A methionine, paired with a second one near the end of a helix, is the most distinctive residue of this largely helical site on UPF0342 protein BT9727_0768 from Bacillus thuringiensis subsp. konkukian. The binder is an antibody Fv. All structures and outcomes here are computed predictions, plausible but untested by experiment.

Target sequence: MTKNIHDVAYELQKAIAENDDFKTLKESYAAVQADAASKNLFDEFRTMQLSLQQKMMQGQEITEEDNQQAQEVVVRIQQDAKITKLMETEQRLNVVIGDVNKIIMKPLEELYSAQQQA

Starting design: VH: EVQLVQSGAEVKKPGESLKISCKGSGYTYFTGTIGWVRQMPGKGLEWMGDILLRFGEATYSEKFKVQVTISADKSISTAYLQWSSLKASDTAMYYCARVIDFGFGFTLYFIAYWGQGTLVTVSS VL: DIVMTQTPLSLSVTPGQPASISCRSSQSLLDSDGSSDLHWYLQKPGQSPQLLIYKVSNRFSGVPDRFSGSGSGTDFTLKISRVEAEDVGVYYCSQVEYYTFTFGQGTKVEIK

The two are predicted to dock like this:
């Protein structure tokens, strides 16, 4: 009997939710949100990142002023232990999720790669 | 300015170990990601893997994950590419690369800056 | 992994004439937001690669406006409206998926 693909996907979701890096992410996110100074700095950082990404996606030049403002925020971020732990954990989890996505997409990758070469 | 400065050229024999370096400056902790690219003589570019300098988390392309070790020393903003036992087929130019990386939840992820390259020659 | 195929592999151009380089991916590069993570690099003789165009059509800082990029899905094009002597080198397209970069095999552009 062929397994239901959605049932298997929910098993994967459960494994991700039980992953140690995911648990650490939830804890570190809560720690940032609970501290008003860390929360405000993190929000400032994310707003700056969005602004810079939008400029680049629109083909706009990142100016000298943009670089200076970004550096000033980054220096403060690096001094906040709660935020740096959050960012570290996000990156570790990002690697895990990326690996899972590669596994899931392998059948399609193989099909399309053979077709492209033909 | 973002800059990537690599260690100098190397001439080695098969079986020897080697560790080459890439020192980044500029927005190192903001993006944090340094990648390694191989270019064999007369060939194109091959992505080997990367490391997040601040956290020391390395990832590898499937082709290279048992051939090299990627590491970092965050205190000096330096990434390393290392072989335990060089082969003649490791003769190539090796570039480090700075990835624009806004982290989880953002879509921009591409190489913006390149180091000057480190030529590694492995011959008997 | 996704295969990136460039055509032509070599291109000889009279100075001042246009040039066009094609890049085709083995899978669609179209993201849910309608954009594509397709980038172009130039490696001049004896130099390291340099970024020309990111996200299909955005010129990187300092890149002349004679360079333009277009395309979507699986088919992308880099155009040089008027080739100059300083444009000589090997052009690479690339994509990124799940934090892994894949490059085309390169297109060598020469002046004849």
């Amino acid at each position: 009997m062929t397994k239901n693909i959605h049932d298997v996907a929910y098993e994967l979701q459960k494994a991700i939710a039980e992953n140690d890096d995911f648990k650490t992410l939830k804890e570190s996110y809560a720690a940032v949100q609970a501290d008003a100074a860390s929360k405000n700095l993190f929000d400032e950082f994310r707003t700056m990142q969005l602004s810079l990404q939008q400029k680049m996606m629109q083909g706009q030049e990142i100016t000298e002023e943009d670089n200076q403002q970004a550096q000033e925020v980054v220096v403060r971020i690096q001094q906040d232990a709660k935020i740096t732990k959050l960012m570290e954990t996000e990156q570790r989890l990002n690697v895990v999720i990326g690996d899972v996505n590669k596994i899931i997409m392998k059948p399609l990758e193989e099909l399309y790669s053979a077709q492209q070469q033909a | 300015e973002v800059q990537l400065v690599q260690s100098g050229a190397e001439v080695k024999k098969p079986g020897e170990s080697l560790k080459i370096s890439c020192k980044g400056s500029g927005y190192t902790y903001f993006t944090g990601t340094i990648g390694w690219v191989r270019q064999m003589p007369g060939k194109g570019l091959e992505w080997m893997g990367d490391i997040l300098l601040r956290f020391g988390e390395a990832t590898y392309s499937e082709k290279f994950k048992v051939q090299v070790t990627i590491s970092a020393d965050k205190s000096i903003s330096t990434a390393y590419l290392q072989w335990s036992s060089l082969k003649a087929s490791d003769t190539a130019m090796y570039y480090c690369a700075r990835v624009i990386d806004f982290g989880f939840g953002f879509t921009l992820y591409f190489i913006a800056y390149w180091g000057q390259g480190t030529l590694v020659t492995v011959s008997s | 992994d996704i295969v990136m195929t460039q055509t032509p592999l070599s291109l000889s151009v009279t100075p001042g004439q246009p040039a066009s380089i094609s890049c085709r991916s083995s899978q669609s590069l179209l993201d849910s937001d309608g954009s594509s993570d397709l980038h172009w690099y130039l490696q001049k003789p004896g130099q390291s690669p340099q970024l020309l165009i990111y996200k299909v059509s955005n010129r990187f800082s300092g890149v002349p406006d004679r360079f333009s990029g277009s395309g979507s899905g699986t088919d992308f094009t880099l155009k040089i409206s008027r080739v100059e002597a300083e444009d000589v080198g090997v052009y690479y397209c690339s994509q990124v998926e799940y934090y892994t970069f894949t490059f085309g095999q390169g297109t060598k552009v020469e002046i004849k």

Binder residues carry H: for the heavy chain or L: for the light chain, and target residues have no prefix. Numbering is sequential along each chain and follows no antibody scheme. Each candidate is made from the current lead and compared with it.

## Candidate 1: H:T31Y

The predicted effect of H:T31Y on binding is negative. The swap replaces a small threonine in CDR-H1 with a large aromatic ring. Neither design has a reliable pose, so contacts cannot explain the result, and the start remains the current lead.

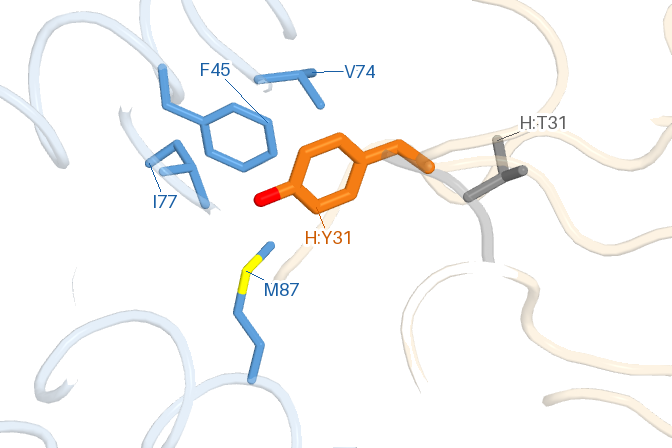
H:T31Y near target F45, V74, I77 and M87, with the old side chain gray, the new one orange and the target's residues blue. Here and below, any dashes link polar atoms that lie close in one sampled model; some don't hold up in repeat predictions, and the text doesn't count them.

## Candidate 2: L:T100D

The L:T100D mutant looks like a step backward in the predictions. It adds a negative charge to CDR-L3, but the binder's placement is still too uncertain to say why it fares worse. The swap is set aside.

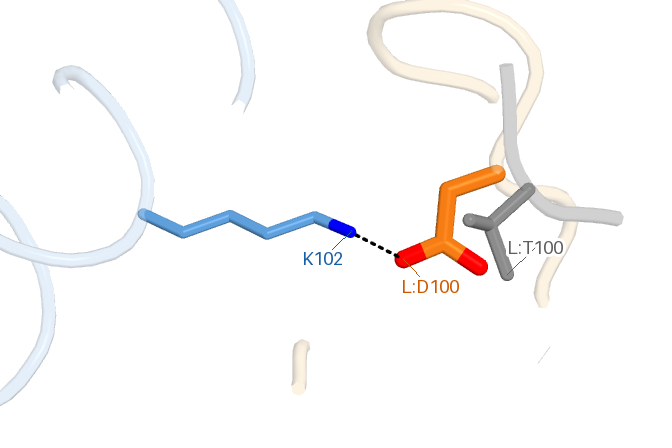
L:T100D beside target K102.

## Candidate 3: H:T31Y/H:F106S

All told, the H:T31Y/H:F106S variant is predicted to bind the target far more strongly. A well-defined pose now appears: H:Y31 rests against M87 and Q91 and hydrogen-bonds to E90, while H:S106 in CDR-H3 hydrogen-bonds to Q53.

Only the serine separates this design from candidate 1, so it makes the difference, at least with the tyrosine present. A small hydroxyl probably suits the amide of Q53 better than a bulky ring does. Both swaps enter the current lead.

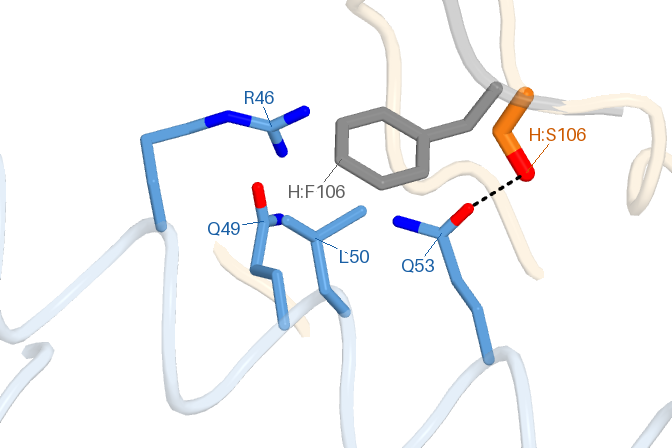
H:F106S among target R46, Q49, L50 and Q53.

## Candidate 4: H:F30V/H:F102L/L:N58I/L:T100P

With H:F30V/H:F102L/L:N58I/L:T100P, the predicted affinity falls sharply, and the pose becomes unreliable. In the current lead, H:F30 grazes V74, H:F102 lies across Q49, L52, Q53 and M56, L:N58 meets G59, and L:T100 hydrogen-bonds to K102. Proline lacks threonine's hydroxyl and constrains the backbone, while valine shortens the reach of H:30. Either could matter, but neither is tested alone. Nothing is kept.

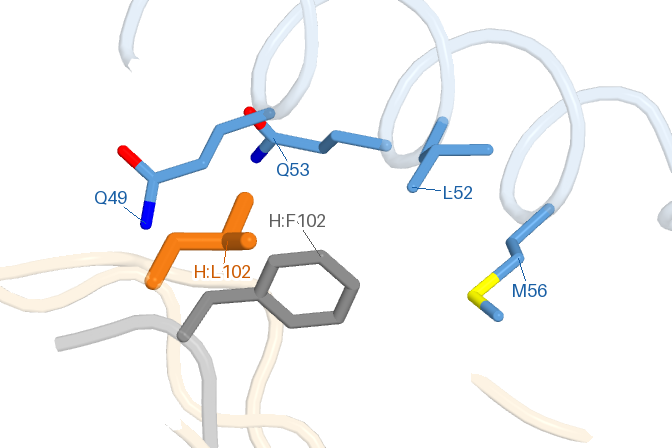
H:F102L with target Q49, L52, Q53 and M56.

## Candidate 5: H:Y27N/H:L52Q

The H:Y27N/H:L52Q pair compromises predicted affinity for the target. H:N27 gives up the tyrosine's faint contact with Q71. In CDR-H2, H:Q52 stays against Q91, as the leucine does, and adds a hydrogen bond to it.

Elsewhere H:T28 gains hydrogen bonds to N67, but H:Y31 and the H:F104 backbone lose theirs to E90, and the salt bridge from H:E57 to R92 breaks. The new bonds apparently do not repay these losses, and the current lead stands.

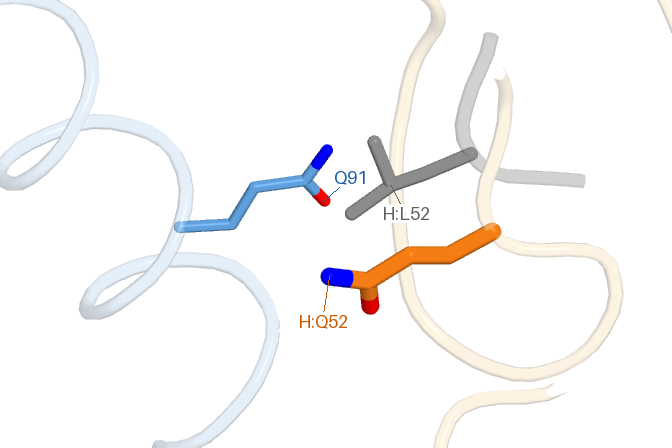
H:L52Q next to target Q91.

## Candidate 6: H:F102L/H:A112Q/L:N58I/L:T100D

In the H:F102L/H:A112Q/L:N58I/L:T100D variant, the modelled bond with the target is slightly stronger than in the current lead. L:D100 turns a hydrogen bond with K102 into a salt bridge, and L:I58 trades G59 for M57, a natural partner for a hydrophobic side chain. H:L102 keeps the backbone hydrogen bond to Q49 and stays against L52 and Q53, but lets go of M56, which H:Q112 now brushes.

The pose shifts, bringing H:F30 onto M48 and V74 and costing H:Y31 its bond to E90. No single swap can take the credit, and all four carry forward. Three appeared in rejected candidates, a reminder that a swap must be judged in context.

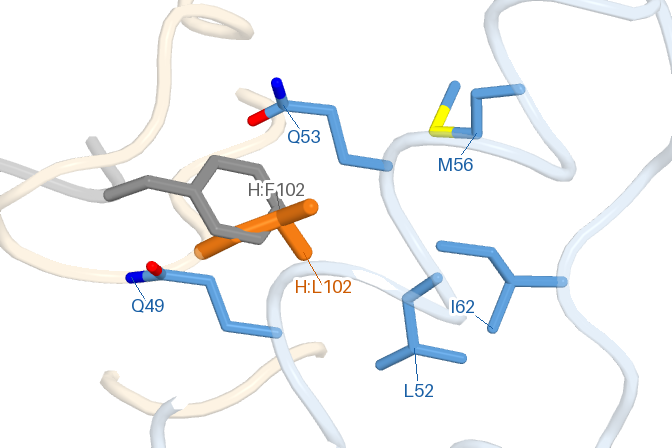
H:F102L among target Q49, L52, Q53, M56 and I62.

## Candidate 7: H:L52V

The computed effect of H:L52V on binding is positive. In the current lead's shifted pose, H:L52 has no lasting contact with the target, whereas valine settles against Q91. H:F55 also gains contact with M87, H:E57 with R92 and H:F104 with R46, although CDR-H3 loses some hold on Q49 and L52.

Since the longer glutamine fares poorly here, a compact side chain may let the loop sit closer. The valine joins the current lead.

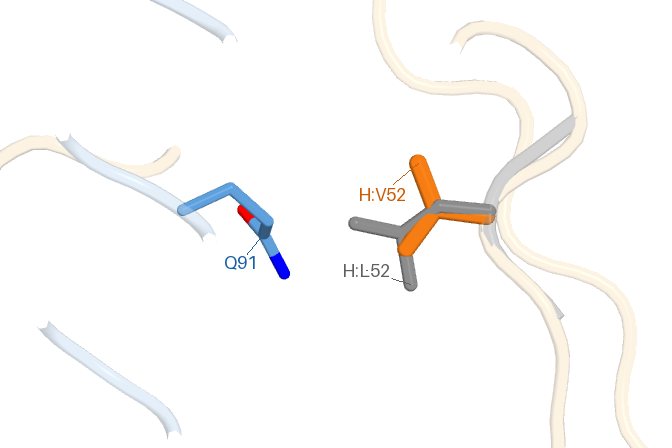
H:L52V beside target Q91, with the old binder laid onto the new pose.

## Candidate 8: H:L108Q/L:Y54W/L:K55V/L:Y98Q

Honestly, the H:L108Q/L:Y54W/L:K55V/L:Y98Q mutant looks like a large step backward in predicted binding, with no dependable pose. Three swaps disturb the residues around the methionine pair. In the current lead, H:L108 covers Q53, M56 and M57, L:Y54 leans on M56 and hydrogen-bonds to its backbone, and L:K55 lies along M57.

The fourth removes the L:Y98 ring from G98, N101 and K102. Poorer packing at either patch could be responsible, and all four swaps are dropped.

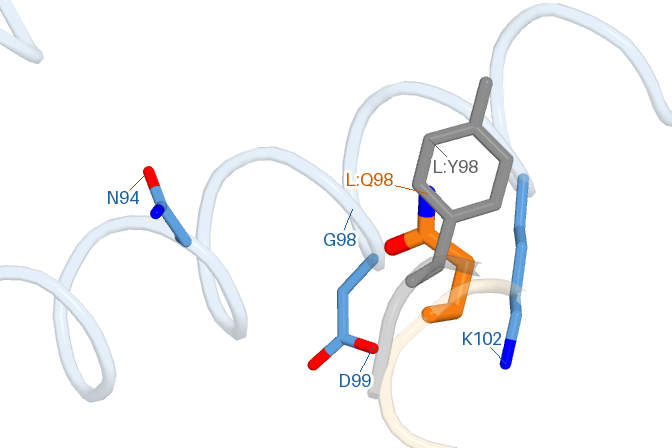
L:Y98Q near target N94, G98, D99 and K102, with the old binder overlaid on the new pose.

## Candidate 9: H:L102M/H:S106G/H:L108F/L:D100E

All told, the H:L102M/H:S106G/H:L108F/L:D100E variant is expected to bind far more weakly. H:M102 retains the backbone bond to Q49 and widens its packing, H:F108 covers the same residues as the leucine, and L:E100 still pairs with K102.

The clearest local loss is at H:G106, which has no hydroxyl to offer Q53. The pose also moves, separating H:Y31 from M87, H:V52 from Q91 and H:E57 from R92. Glycine may loosen the loop, or the larger side chains may displace it. The current lead is unchanged.

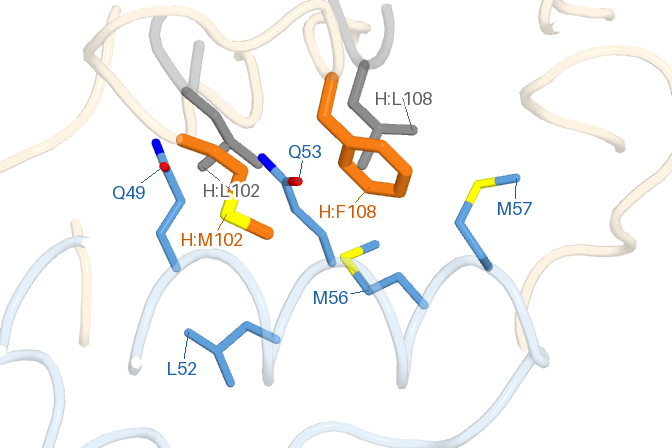
H:L102M/H:L108F with target Q49, L52, Q53, M56 and M57.

## Candidate 10: H:Y31L/H:E57L/L:S35N/L:Y99H

With H:Y31L/H:E57L/L:S35N/L:Y99H, the predicted affinity stays about where it was. H:L31 loses the tyrosine's contacts with M87 and E90. H:L57 removes a negative charge close to E88 and rests on Q91 instead of R92. L:H99 exchanges packing against N94 for a hydrogen bond to Q91, and L:N35 skims M57 just as serine does. Gains and losses may cancel, and no swap is adopted.

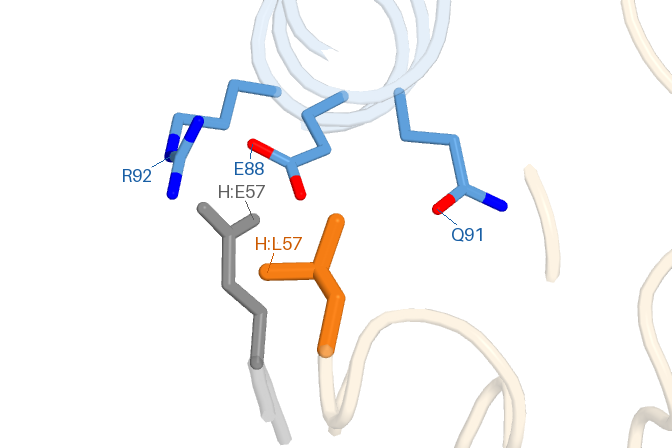
H:E57L among target E88, Q91 and R92.

## Candidate 11: L:I58V/L:Y99S

The L:I58V/L:Y99S pair compromises computed affinity. Both positions keep their partners: L:V58 still meets M57, and L:S99 hydrogen-bonds to N94 in place of the ring's packing. Yet the binder shifts, with CDR-H1 gaining contacts at Q71 and V74 while H:V52 leaves Q91. The smaller side chains may brace the light chain less well. Neither is kept.

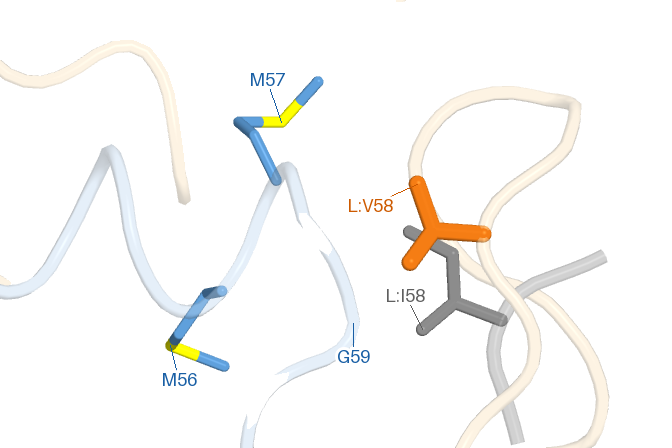
L:I58V near target M56, M57 and G59.

## Candidate 12: L:Q27V

In the L:Q27V variant, the predicted bond with the target is about as strong as in the current lead. The CDR-L1 glutamine only brushes E109 and Y112, while valine sits more firmly against E109. A nonpolar side chain offers little to a carboxylate, which may be why the closer contact brings no benefit. The glutamine stays.

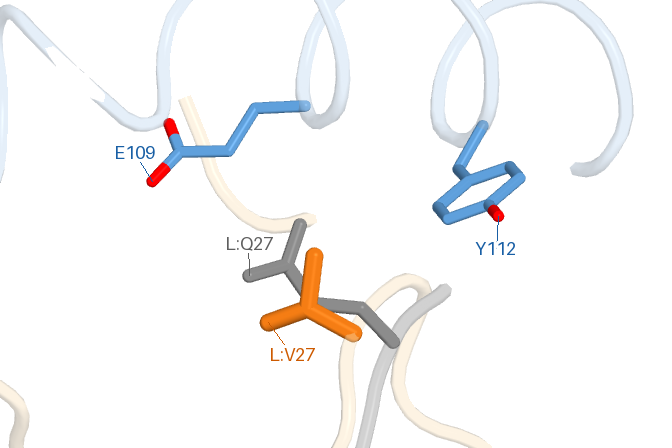
L:Q27V beside target E109 and Y112.

## Candidate 13: L:Y98Q/L:Y99T

The predicted effect of L:Y98Q/L:Y99T on binding is strongly negative. L:Q98 abandons G98, N101 and K102 to hydrogen-bond with the backbone of N94, and L:T99 loses steady contact with N94. The pose shifts, pulling H:Y31 off M87.

A glycine such as G98 leaves a shallow hollow on a helix, which a flat ring probably fills better than a flexible amide. The two swaps are not tested separately, however, and both tyrosines remain.

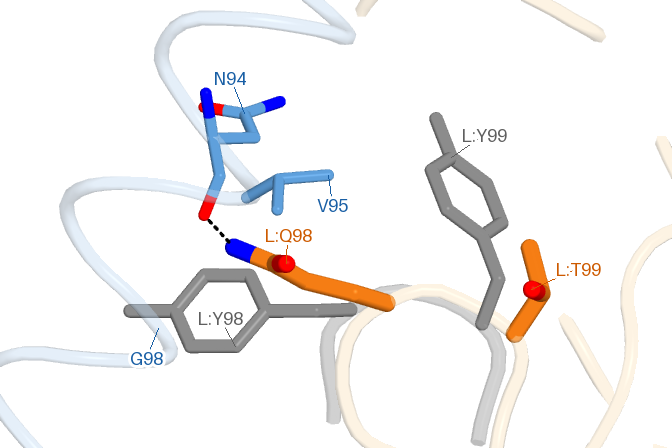
L:Y98Q/L:Y99T near target N94, V95 and G98, with the old binder superimposed on the new pose.

## Candidate 14: H:Y31L/H:R54N/H:E57L/L:Y99H

The H:Y31L/H:R54N/H:E57L/L:Y99H mutant looks like a small step backward in modelled binding. H:L31 reaches M87 but cannot replace the tyrosine's bond to E90, and L:H99 only grazes N94. H:N54 adds a hydrogen bond to the arginine's partner, Q78, while H:L57 sheds the charge near E88 and engages Q91 and R92.

Elsewhere, H:F104 slips from R46 and E90. The lost aromatic contacts may just outweigh the gains, and the current lead holds.

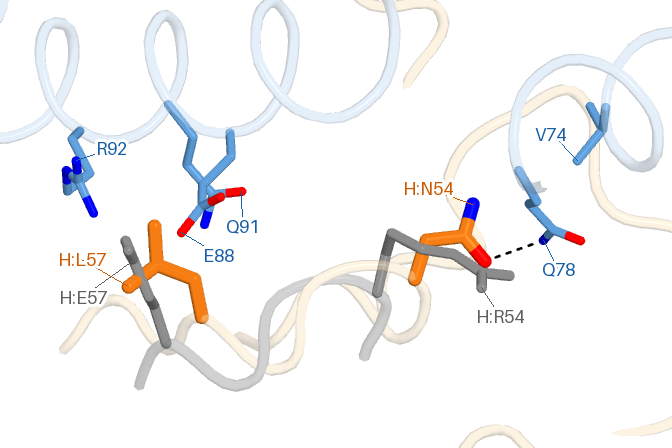
H:R54N/H:E57L with target V74, Q78, E88, Q91 and R92.

## Candidate 15: H:R54H/H:F55S

All told, the H:R54H/H:F55S variant is predicted to bind more weakly. H:H54 keeps the contact with Q78 and adds T84. H:S55, however, makes only glancing contact with E88 and Q91, where phenylalanine presses on both and on M87. Losing that broad nonpolar face is the likelier cause, though it is not isolated. Both swaps are discarded.

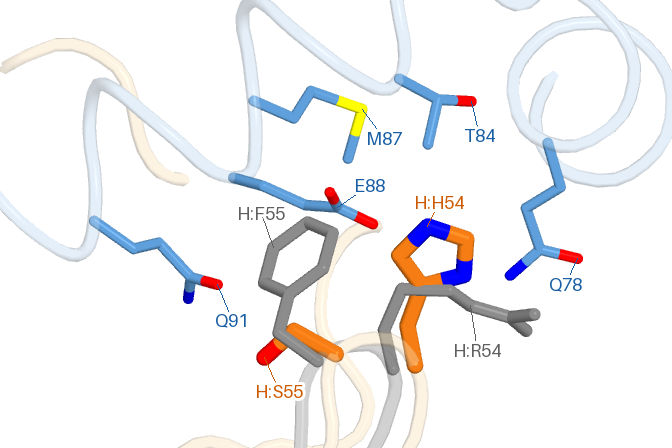
H:R54H/H:F55S among target Q78, T84, M87, E88 and Q91.

## Candidate 16: H:T28Y/H:E57L

With H:T28Y/H:E57L, the predicted affinity rises. H:Y28 lightly touches L52, N67 and Q71, where threonine reaches only Q71. H:L57 keeps the contact with R92 and picks up Q91 as H:V52 releases it.

Leucine plausibly helps by removing repulsion from E88 while preserving packing. It also appears in candidates 10 and 14, where the loss of two tyrosines may mask a benefit, but H:Y28 could equally contribute here. Both swaps are kept.

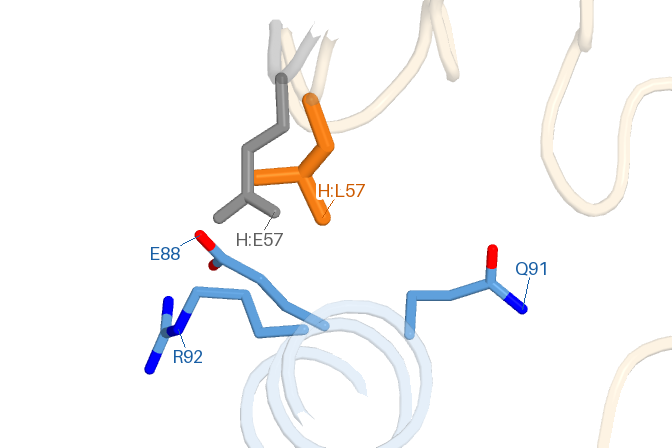
H:E57L beside target E88, Q91 and R92.

## The resulting design

Candidate 16 is the best overall, with a confidently modelled interface and far better predicted binding than the start. It carries H:T28Y/H:T31Y/H:L52V/H:E57L/H:F102L/H:F106S/H:A112Q and L:N58I/L:T100D.

Final design: VH: EVQLVQSGAEVKKPGESLKISCKGSGYYYFYGTIGWVRQMPGKGLEWMGDIVLRFGLATYSEKFKVQVTISADKSISTAYLQWSSLKASDTAMYYCARVIDLGFGSTLYFIQYWGQGTLVTVSS VL: DIVMTQTPLSLSVTPGQPASISCRSSQSLLDSDGSSDLHWYLQKPGQSPQLLIYKVSIRFSGVPDRFSGSGSGTDFTLKISRVEAEDVGVYYCSQVEYYDFTFGQGTKVEIK

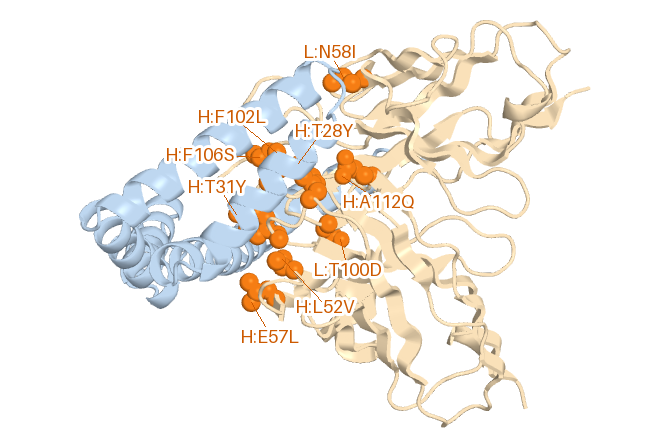
The whole final complex, with the target pale blue, the binder pale orange and the side chains that differ from the start as orange spheres.

## What this target wants

In CDR-H3, the predictions favor a small hydrogen-bonding serine at H:106 facing Q53, with nonpolar residues around it. H:L102 bonds to Q49 through its backbone, and H:F104, never varied, lies against F42, F45, R46, L86, M87 and E90. H:L108, L:Y54, L:K55 and L:I58 enclose the M56 and M57 pair.

Along the stretch from M87 to R92, the favored combination is aromatic rings at H:31 and H:55, a compact valine at H:52 and an uncharged leucine at H:57. Farther along, it is tyrosines at L:98 and L:99 over G98 and N94, with aspartate at L:100 opposite K102 once the pose is established.

The predictions argue against phenylalanine at H:106, against replacing the contacting rings with small or polar residues, and against remodelling several neighbors of the methionines at once. An added hydrogen bond is not enough when packing is lost elsewhere. The evidence is most direct for H:S106 and H:V52, while the other preferences rest largely on swaps made together.